# Minibinder design review: a sorting nexin target

The target was the sorting nexin/Vps5-like C-terminal domain-containing protein from Polyporaceae.

Target sequence: MVEMLAMLQEMQKRKATKSSARSIAFQKERDALYTTARKKAEASLRDGMASLDKARALVSDLRAKEVTQEATLNQFRVILAEQNACVQTLLGHHTEVIEDLSHLRAAQINEASAMCVTLTAVVL

Starting binder: MRRLRRAFERIREAVERIARQRDPRAVVPELRRLLKILNRRADAALDRFSKNRDSHNPIGPLIDFMKAYLGAQQAIINALRRI

Folding the sequences together gives this model.
Amino acid sequence: MVEMLAMLQEMQKRKATKSSARSIAFQKERDALYTTARKKAEASLRDGMASLDKARALVSDLRAKEVTQEATLNQFRVILAEQNACVQTLLGHHTEVIEDLSHLRAAQINEASAMCVTLTAVVL
Amino acid sequence: MRRLRRAFERIREAVERIARQRDPRAVVPELRRLLKILNRRADAALDRFSKNRDSHNPIGPLIDFMKAYLGAQQAIINALRRI
């Protein structure tokens, strides 16, 4: 009575079929990709959040110390480069997972298309 | 300065709107585009500050700019954290 949407999705995917071995291999490979991507993303997220906290502390420290405008501009250039690198790495991990999943789905579609052609030839 | 702050706030708001979507395939490309815009505007602002070095004003406007930039960056990280 509580998680009907999740149950429906699970039922839809877990009904046993004649190709259960292929389905299990696909699910296992998908789960492995997701687990690896999650670990990488969590590490990169932690690094990005730490970099952001460091940048905020530097900004606060700059005001307190009354540093020159030129010194402030130089520190901002460093902050910009460091923060951009962290976020680009994080975006790269998400893109990699999306591309890997697309490759797995394309292979599955091609396999299904080959089965349809074979079945048609047998009937005729 | 008001224009620069407003521009970063608009980017932050756009990120937050995109972050409400659930699909990483839709969200990640949009965040990449907004990050490019954010960094382009930050570079332009940095060049502008470098050319206006002869100022009796303190570094307050530059610090306000840096805070706005970091606010937009925080929004991007928060969006990526959800997906």

All structures were predicted, and every change in binding was computed from them rather than measured.

## Step 1

Swapping binder arginine 53 to phenylalanine, isoleucine 63 to alanine, leucine 70 to phenylalanine and isoleucine 77 to valine gave a far poorer predicted binder than the start, the first reference. The variant could not be placed reliably. Leu70 had sat against target Leu52, Ala55 and Arg56, where a ring may fit badly, but the other swaps also altered contacting residues.

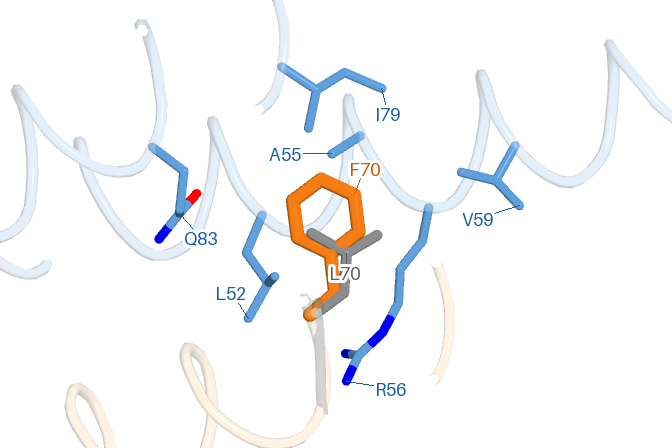
Leucine 70 to phenylalanine, overlaid on the reference pose near target Leu52, Ala55 and Arg56 (old side chain gray, new orange, target blue). Dashes in these pictures mark polar contacts in a single prediction; the discussion ignores those that don't recur across predictions.

## Step 2

Valine 28 to leucine, aspartate 54 to glycine and tyrosine 69 to phenylalanine were together computed to be unfavorable. Val28 had touched target His94 and Ile98, and Tyr69 target Leu80. With no dependable pose, the cause remained unclear.

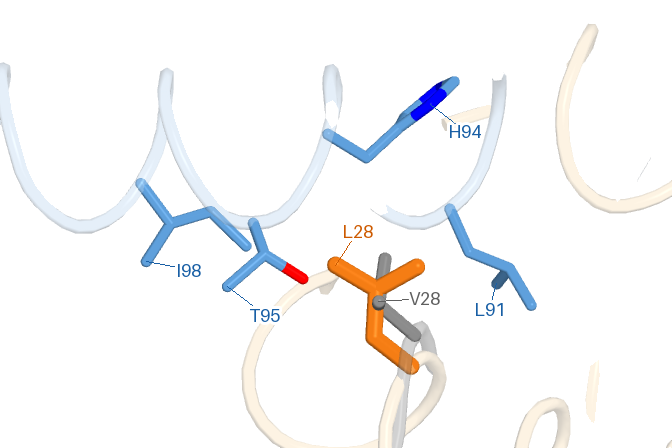
Valine 28 to leucine beside target His94 and Ile98.

## Step 3

Arginine 32 to lysine, leucine 35 to alanine and isoleucine 59 to asparagine left predicted binding about level, and the reference stayed. Lys32 lacked arginine's hydrogen bonds to target Leu91 and Thr95, and Ala35 only grazed the surface. Asn59 hydrogen-bonded to target Thr72 and the Val67 backbone, perhaps compensating.

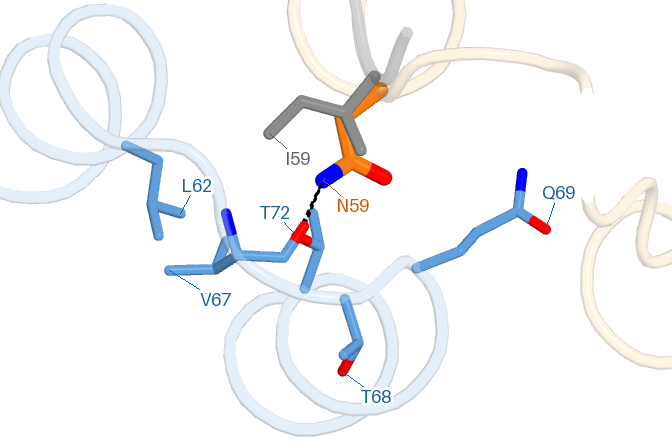
Isoleucine 59 to asparagine near target Val67 and Thr72.

## Step 4

A better predicted binder, and a new reference, came from leucine 46 to isoleucine, arginine 53 to proline, isoleucine 59 to threonine and methionine 66 to isoleucine. Ile46 still met target Phe76 and Arg77, while Ile66 kept target Val59 and Phe76 but not Ile79. Pro53 gave up a salt bridge to target Glu70. Thr59 lay against target Thr68 and Gln69, polar neighbors that may suit it, though no swap was isolated.

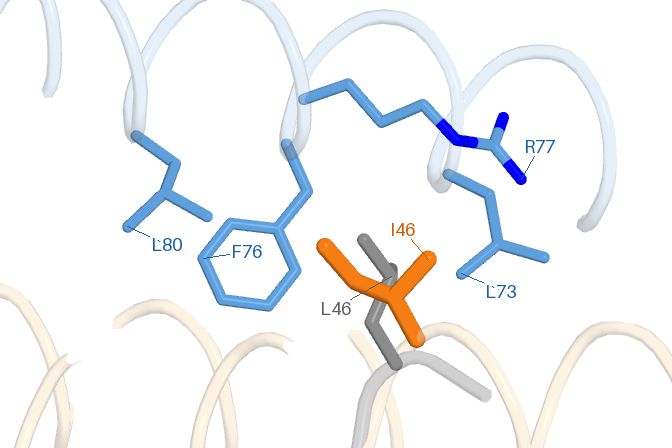
Leucine 46 to isoleucine beside target Phe76 and Arg77.

## Step 5

The variant with leucine 34 to valine, leucine 35 to phenylalanine and tyrosine 69 to phenylalanine was inferior by the score. Position 34 stayed off the interface, and Phe69 kept tyrosine's partners. Phe35 additionally reached target Asn84 and Leu91, but binder Ile77 lost target Gly48 and Val87, suggesting that the ring displaced neighboring packing.

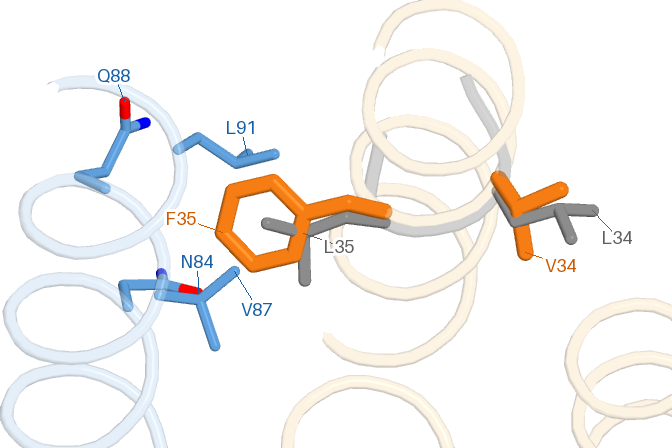
Leucine 35 to phenylalanine and leucine 34 to valine near target Val87 and Leu91.

## Step 6

Valine 28 to leucine, isoleucine 46 to leucine, isoleucine 66 to methionine and glutamine 73 to isoleucine made a poorer predicted binder. Each new side chain touched more of the target, with Leu46 and Met66 both reaching its Leu80. However, binder Tyr69 lost target Phe76, and binder Ile77 again lost target Gly48 and Val87. The added contacts may have cost better ones.

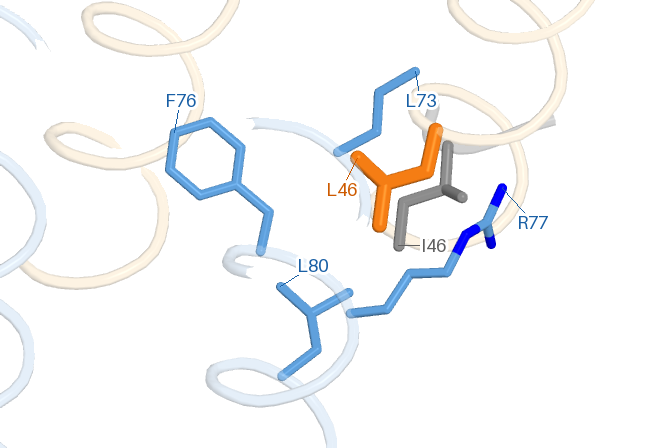
Isoleucine 46 to leucine near target Phe76, Arg77 and Leu80.

## Step 7

Pairing isoleucine 66 to alanine with glutamine 73 to threonine was computed to be unfavorable. Thr73 still met target Gln83, but the short Ala66 lost target Val59, keeping only Phe76. Binder Ile46, Ile63 and Lys67 also shed contacts, consistent with an underfilled hydrophobic patch.

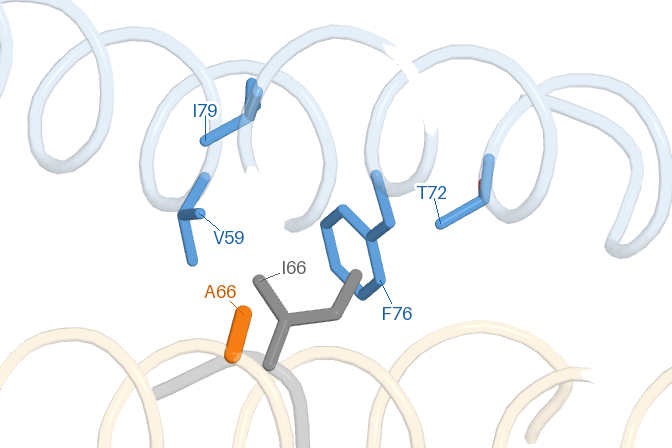
Isoleucine 66 to alanine near target Val59 and Phe76.

## Step 8

With tyrosine 69 to glutamate, leucine 70 to phenylalanine, arginine 81 to glutamine and isoleucine 83 to lysine, the design was far inferior by the score. No trustworthy pose emerged. Tyr69 had covered target Phe76 and Leu80, where burying a carboxylate would probably be costly.

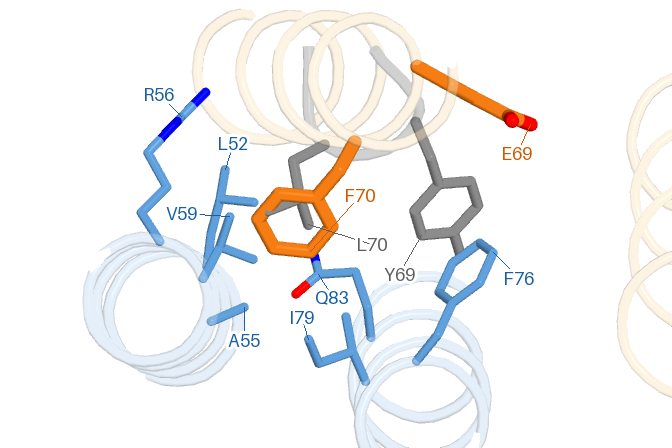
Leucine 70 to phenylalanine and tyrosine 69 to glutamate, overlaid on the reference pose near target Leu52 and Phe76.

## Step 9

Valine 28 to leucine, lysine 67 to aspartate and leucine 80 to valine were computed to be strongly favorable, and all entered the reference. Lys67 had held a positive charge near target Arg63; Asp67 turned that repulsion into a salt bridge, the likeliest source of the gain, although it was not tested alone. Leu28, previously seen in two poorer variants, added target Ile98. Val80 kept target Leu90 and His94 but released Leu91, which binder Leu31 and Leu35 now covered. The gain came despite lost hydrogen bonds from binder Arg32 and Gln74.

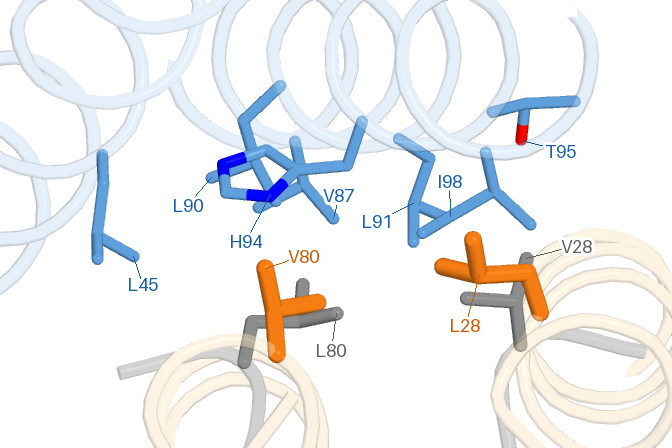
Leucine 80 to valine and valine 28 to leucine near target Leu90, His94 and Ile98.

## Step 10

A much poorer predicted binder came from leucine 28 to methionine, isoleucine 63 to valine, isoleucine 76 to leucine and arginine 81 to methionine. Each position lost a target partner: Ile98, Leu62, Leu91 and Met49, respectively. Although Met28 picked up target Leu91, side-chain shape seemed to matter beyond hydrophobicity.

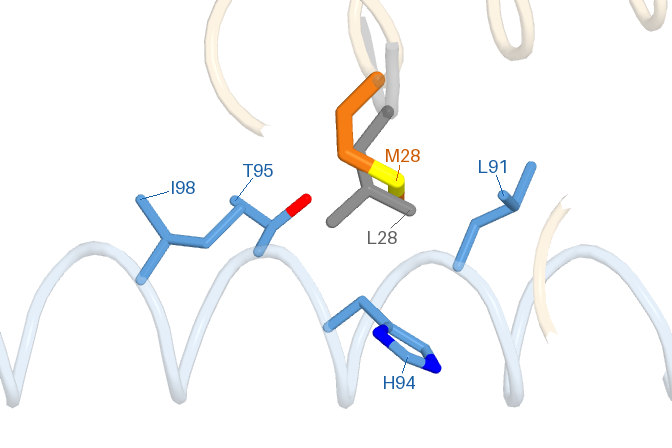
Leucine 28 to methionine near target Leu91, His94 and Ile98.

## Step 11

Leucine 31 to lysine with phenylalanine 49 to histidine was markedly inferior by the score. Lys31 lost leucine's contact with target Leu91, as did binder Leu35. His49 still touched target Leu73, but with a more polar ring. Binder Arg32 regained its hydrogen bonds, apparently too little to replace the hydrophobic cover.

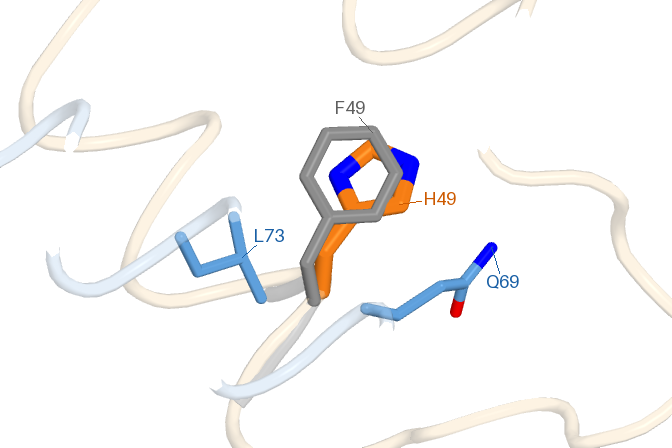
Phenylalanine 49 to histidine beside target Gln69 and Leu73.

## Step 12

Tyrosine 69 to tryptophan, leucine 70 to phenylalanine, glutamine 74 to arginine and isoleucine 83 to asparagine were computed to be highly unfavorable. Trp69 added target Leu52 and Gln83, Phe70 kept leucine's partners, and position 83 remained uninvolved. Arg74 formed a salt bridge with target Asp53 but approached the like-charged Arg56. That repulsion may have contributed, as may the separation of binder Leu31 and Leu35 from target Leu91.

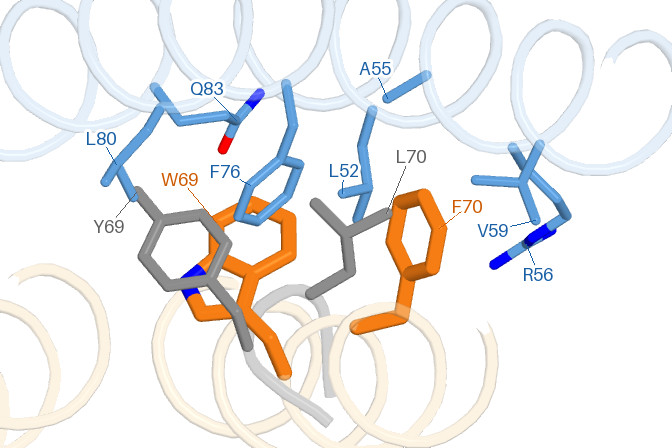
Tyrosine 69 to tryptophan and leucine 70 to phenylalanine near target Leu52, Arg56 and Phe76.

## Step 13

Swapping alanine 42 to asparagine and isoleucine 46 to glutamate produced a far poorer predicted binder. Its placement was uncertain. Both original residues had rested on target Leu80, and Ile46 also on target Phe76 and Arg77. Polar groups probably suited this largely greasy patch badly, despite the nearby arginine.

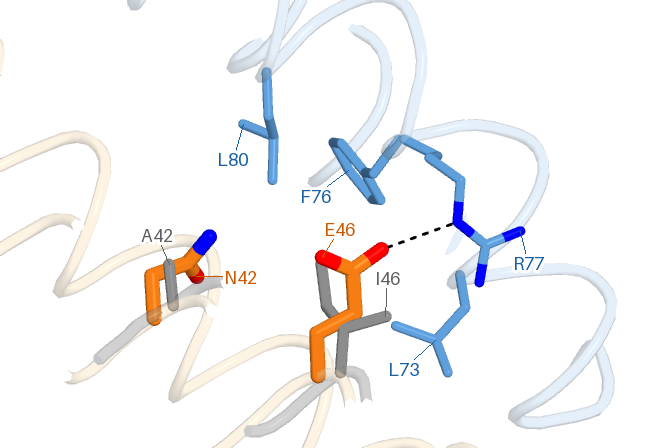
Isoleucine 46 to glutamate and alanine 42 to asparagine near target Phe76, Arg77 and Leu80.

## Step 14

Arginine 25 to tyrosine, leucine 28 to arginine, isoleucine 66 to alanine and leucine 70 to tryptophan were together far inferior by the score. The complex could not be modelled with confidence. Plausible causes included a new charge beside target Ile98, a gap at its Val59 and crowding at its Ala55.

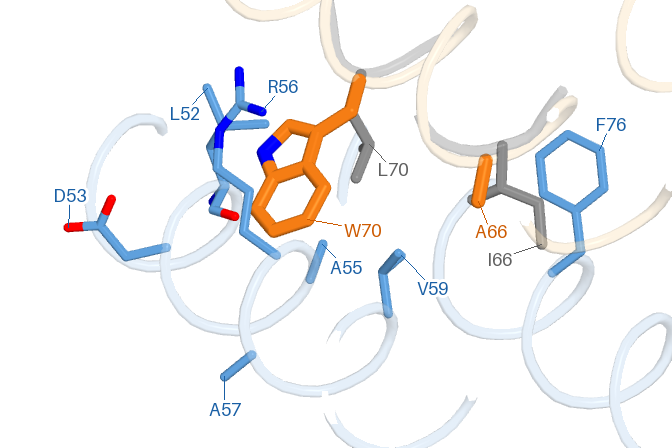
Leucine 70 to tryptophan and isoleucine 66 to alanine, overlaid on the reference pose near target Ala55, Val59 and Phe76.

## Step 15

Asparagine 57 to leucine plus glutamine 73 to tryptophan was computed to be very unfavorable. Leu57 made firmer contact with target Gln69, and Trp73 extended from target Gln83 to Val87. Meanwhile binder Ile77 lost target Val87 and binder Ile66 lost target Val59, so the bulky indole may have wedged the surfaces apart.

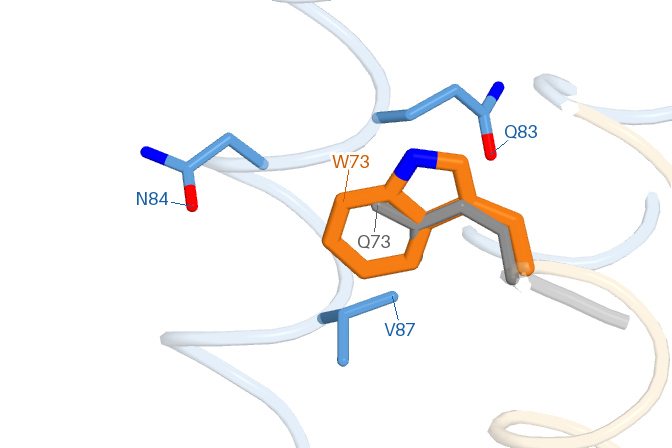
Glutamine 73 to tryptophan near target Gln83 and Val87.

## Step 16

The design carrying leucine 35 to tyrosine, aspartate 54 to leucine and tyrosine 69 to isoleucine was a much poorer predicted binder. It yielded no reliable pose. Asp54 had only brushed the target, so suspicion fell on replacing Leu35, against target Val87, Gln88 and Leu91, or Tyr69, against target Phe76 and Leu80.

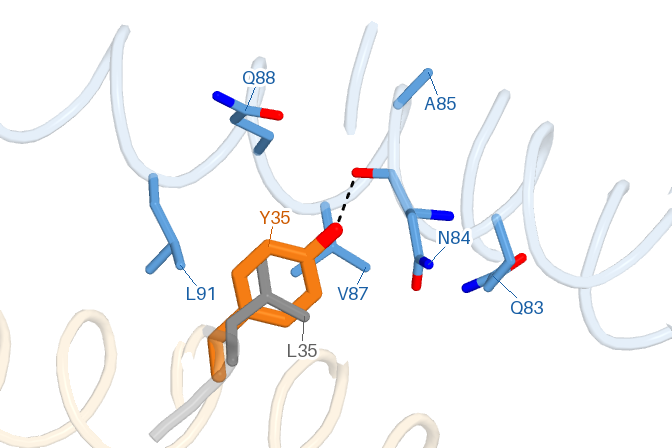
Leucine 35 to tyrosine near target Val87, Gln88 and Leu91.

## Step 17

By the score, leucine 62 to valine with leucine 70 to phenylalanine was greatly inferior. The binding geometry was left unresolved. Binder Leu62 had touched target Thr72 and Leu73, which valine might not reach. Every variant with an aromatic residue at 70 had fared far worse, suggesting limited room, though each carried other swaps.

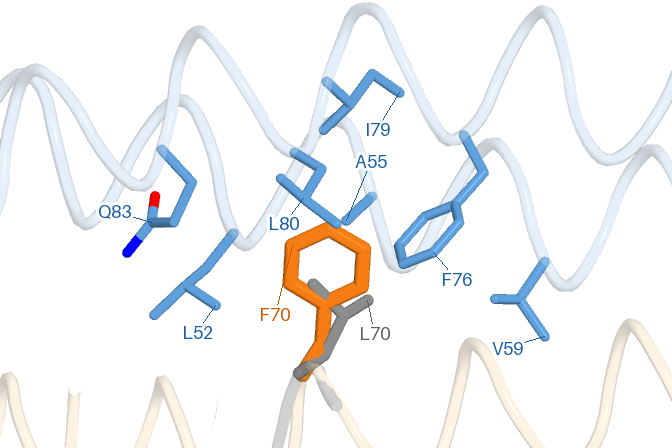
Leucine 70 to phenylalanine near target Leu52, Ala55 and Val59.

## Step 18

Asparagine 39 to serine with glycine 71 to aspartate was superior by the score and became the reference. The smaller Ser39 preserved the hydrogen bond to target Asn84. Gly71 had scarcely reached target Arg56, whereas Asp71 formed a salt bridge with it. That pairing plausibly helped, and replacing glycine may have steadied the helix, but the swaps were not separated.

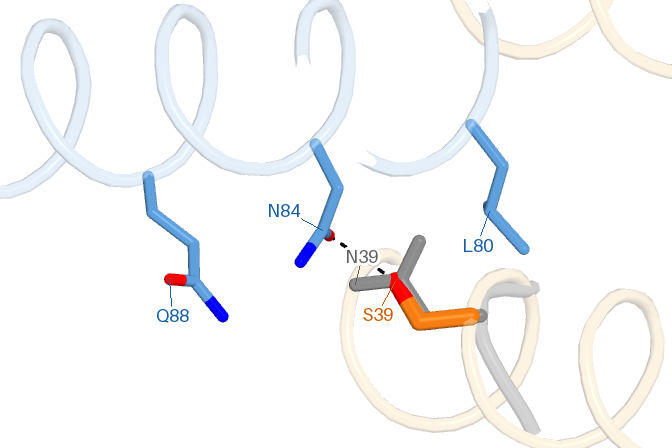
Asparagine 39 to serine beside target Asn84.

## Step 19

Aspartate 67 to tyrosine, tyrosine 69 to histidine and arginine 81 to phenylalanine were computed to be strongly unfavorable. No convincing pose was found. The swaps removed the charge paired with target Arg63 and altered the side chains covering target Phe76, Leu80, Leu45 and Met49; any of these could have mattered.

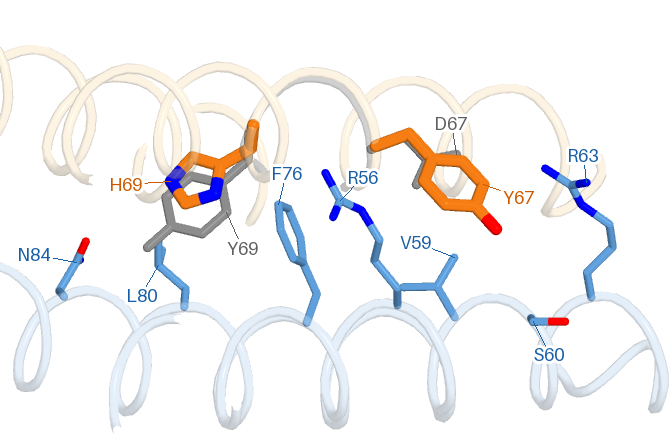
Tyrosine 69 to histidine and aspartate 67 to tyrosine near target Arg63, Phe76 and Leu80.

## Final design

The best design was the step 18 reference, a far better predicted binder than the start, with a confidently modelled interface. It combined the swaps of steps 4, 9 and 18.

Final binder: MRRLRRAFERIREAVERIARQRDPRAVLPELRRLLKILSRRADAAIDRFSKNPDSHNPTGPLIDFIDAYLDAQQAIINAVRRI

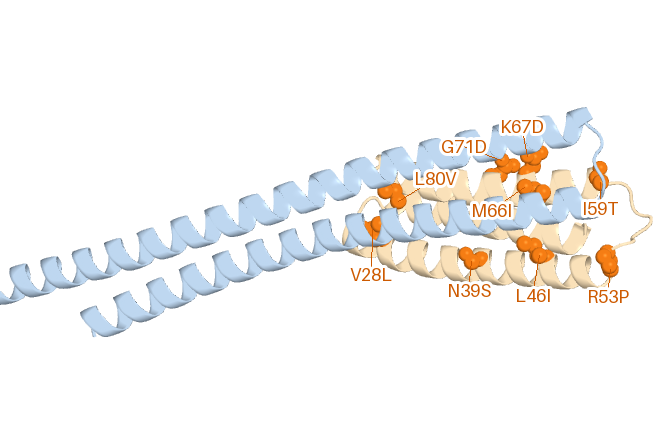
The final complex, with the target pale blue, the binder pale orange and side chains that differ from the start as orange spheres.

## What the target wants

The predictions favored two binder helices laying mostly mid-sized hydrophobic side chains along the target. Binder Leu28, Leu31, Leu35, Ile76, Ile77 and Val80 covered the target face from Val87 to Ile98. Binder Ala42, Ile46, Phe65, Ile66 and Tyr69 surrounded target Phe76 and Leu80, while binder Phe49 and Leu62 met target Leu73, and binder Leu70 met target Leu52 and Ala55.

Around that core, they favored acids facing target arginines: binder Asp64 and Asp67 for Arg63, and Asp71 for Arg56. Small polar residues served elsewhere, with binder Ser39 and Ser50 hydrogen-bonding to target Asn84 and Arg77, and binder Thr59 beside target Thr68 and Gln69.

The predictions disfavored variants with aromatic rings at binder positions 35, 70 or 73, polar or charged residues at 28, 31, 42, 46 or 49, alanine at 66, or any tested replacement of Tyr69. Because swaps always came in groups, these preferences are inferences, but they point toward matched charge and close fit over added bulk.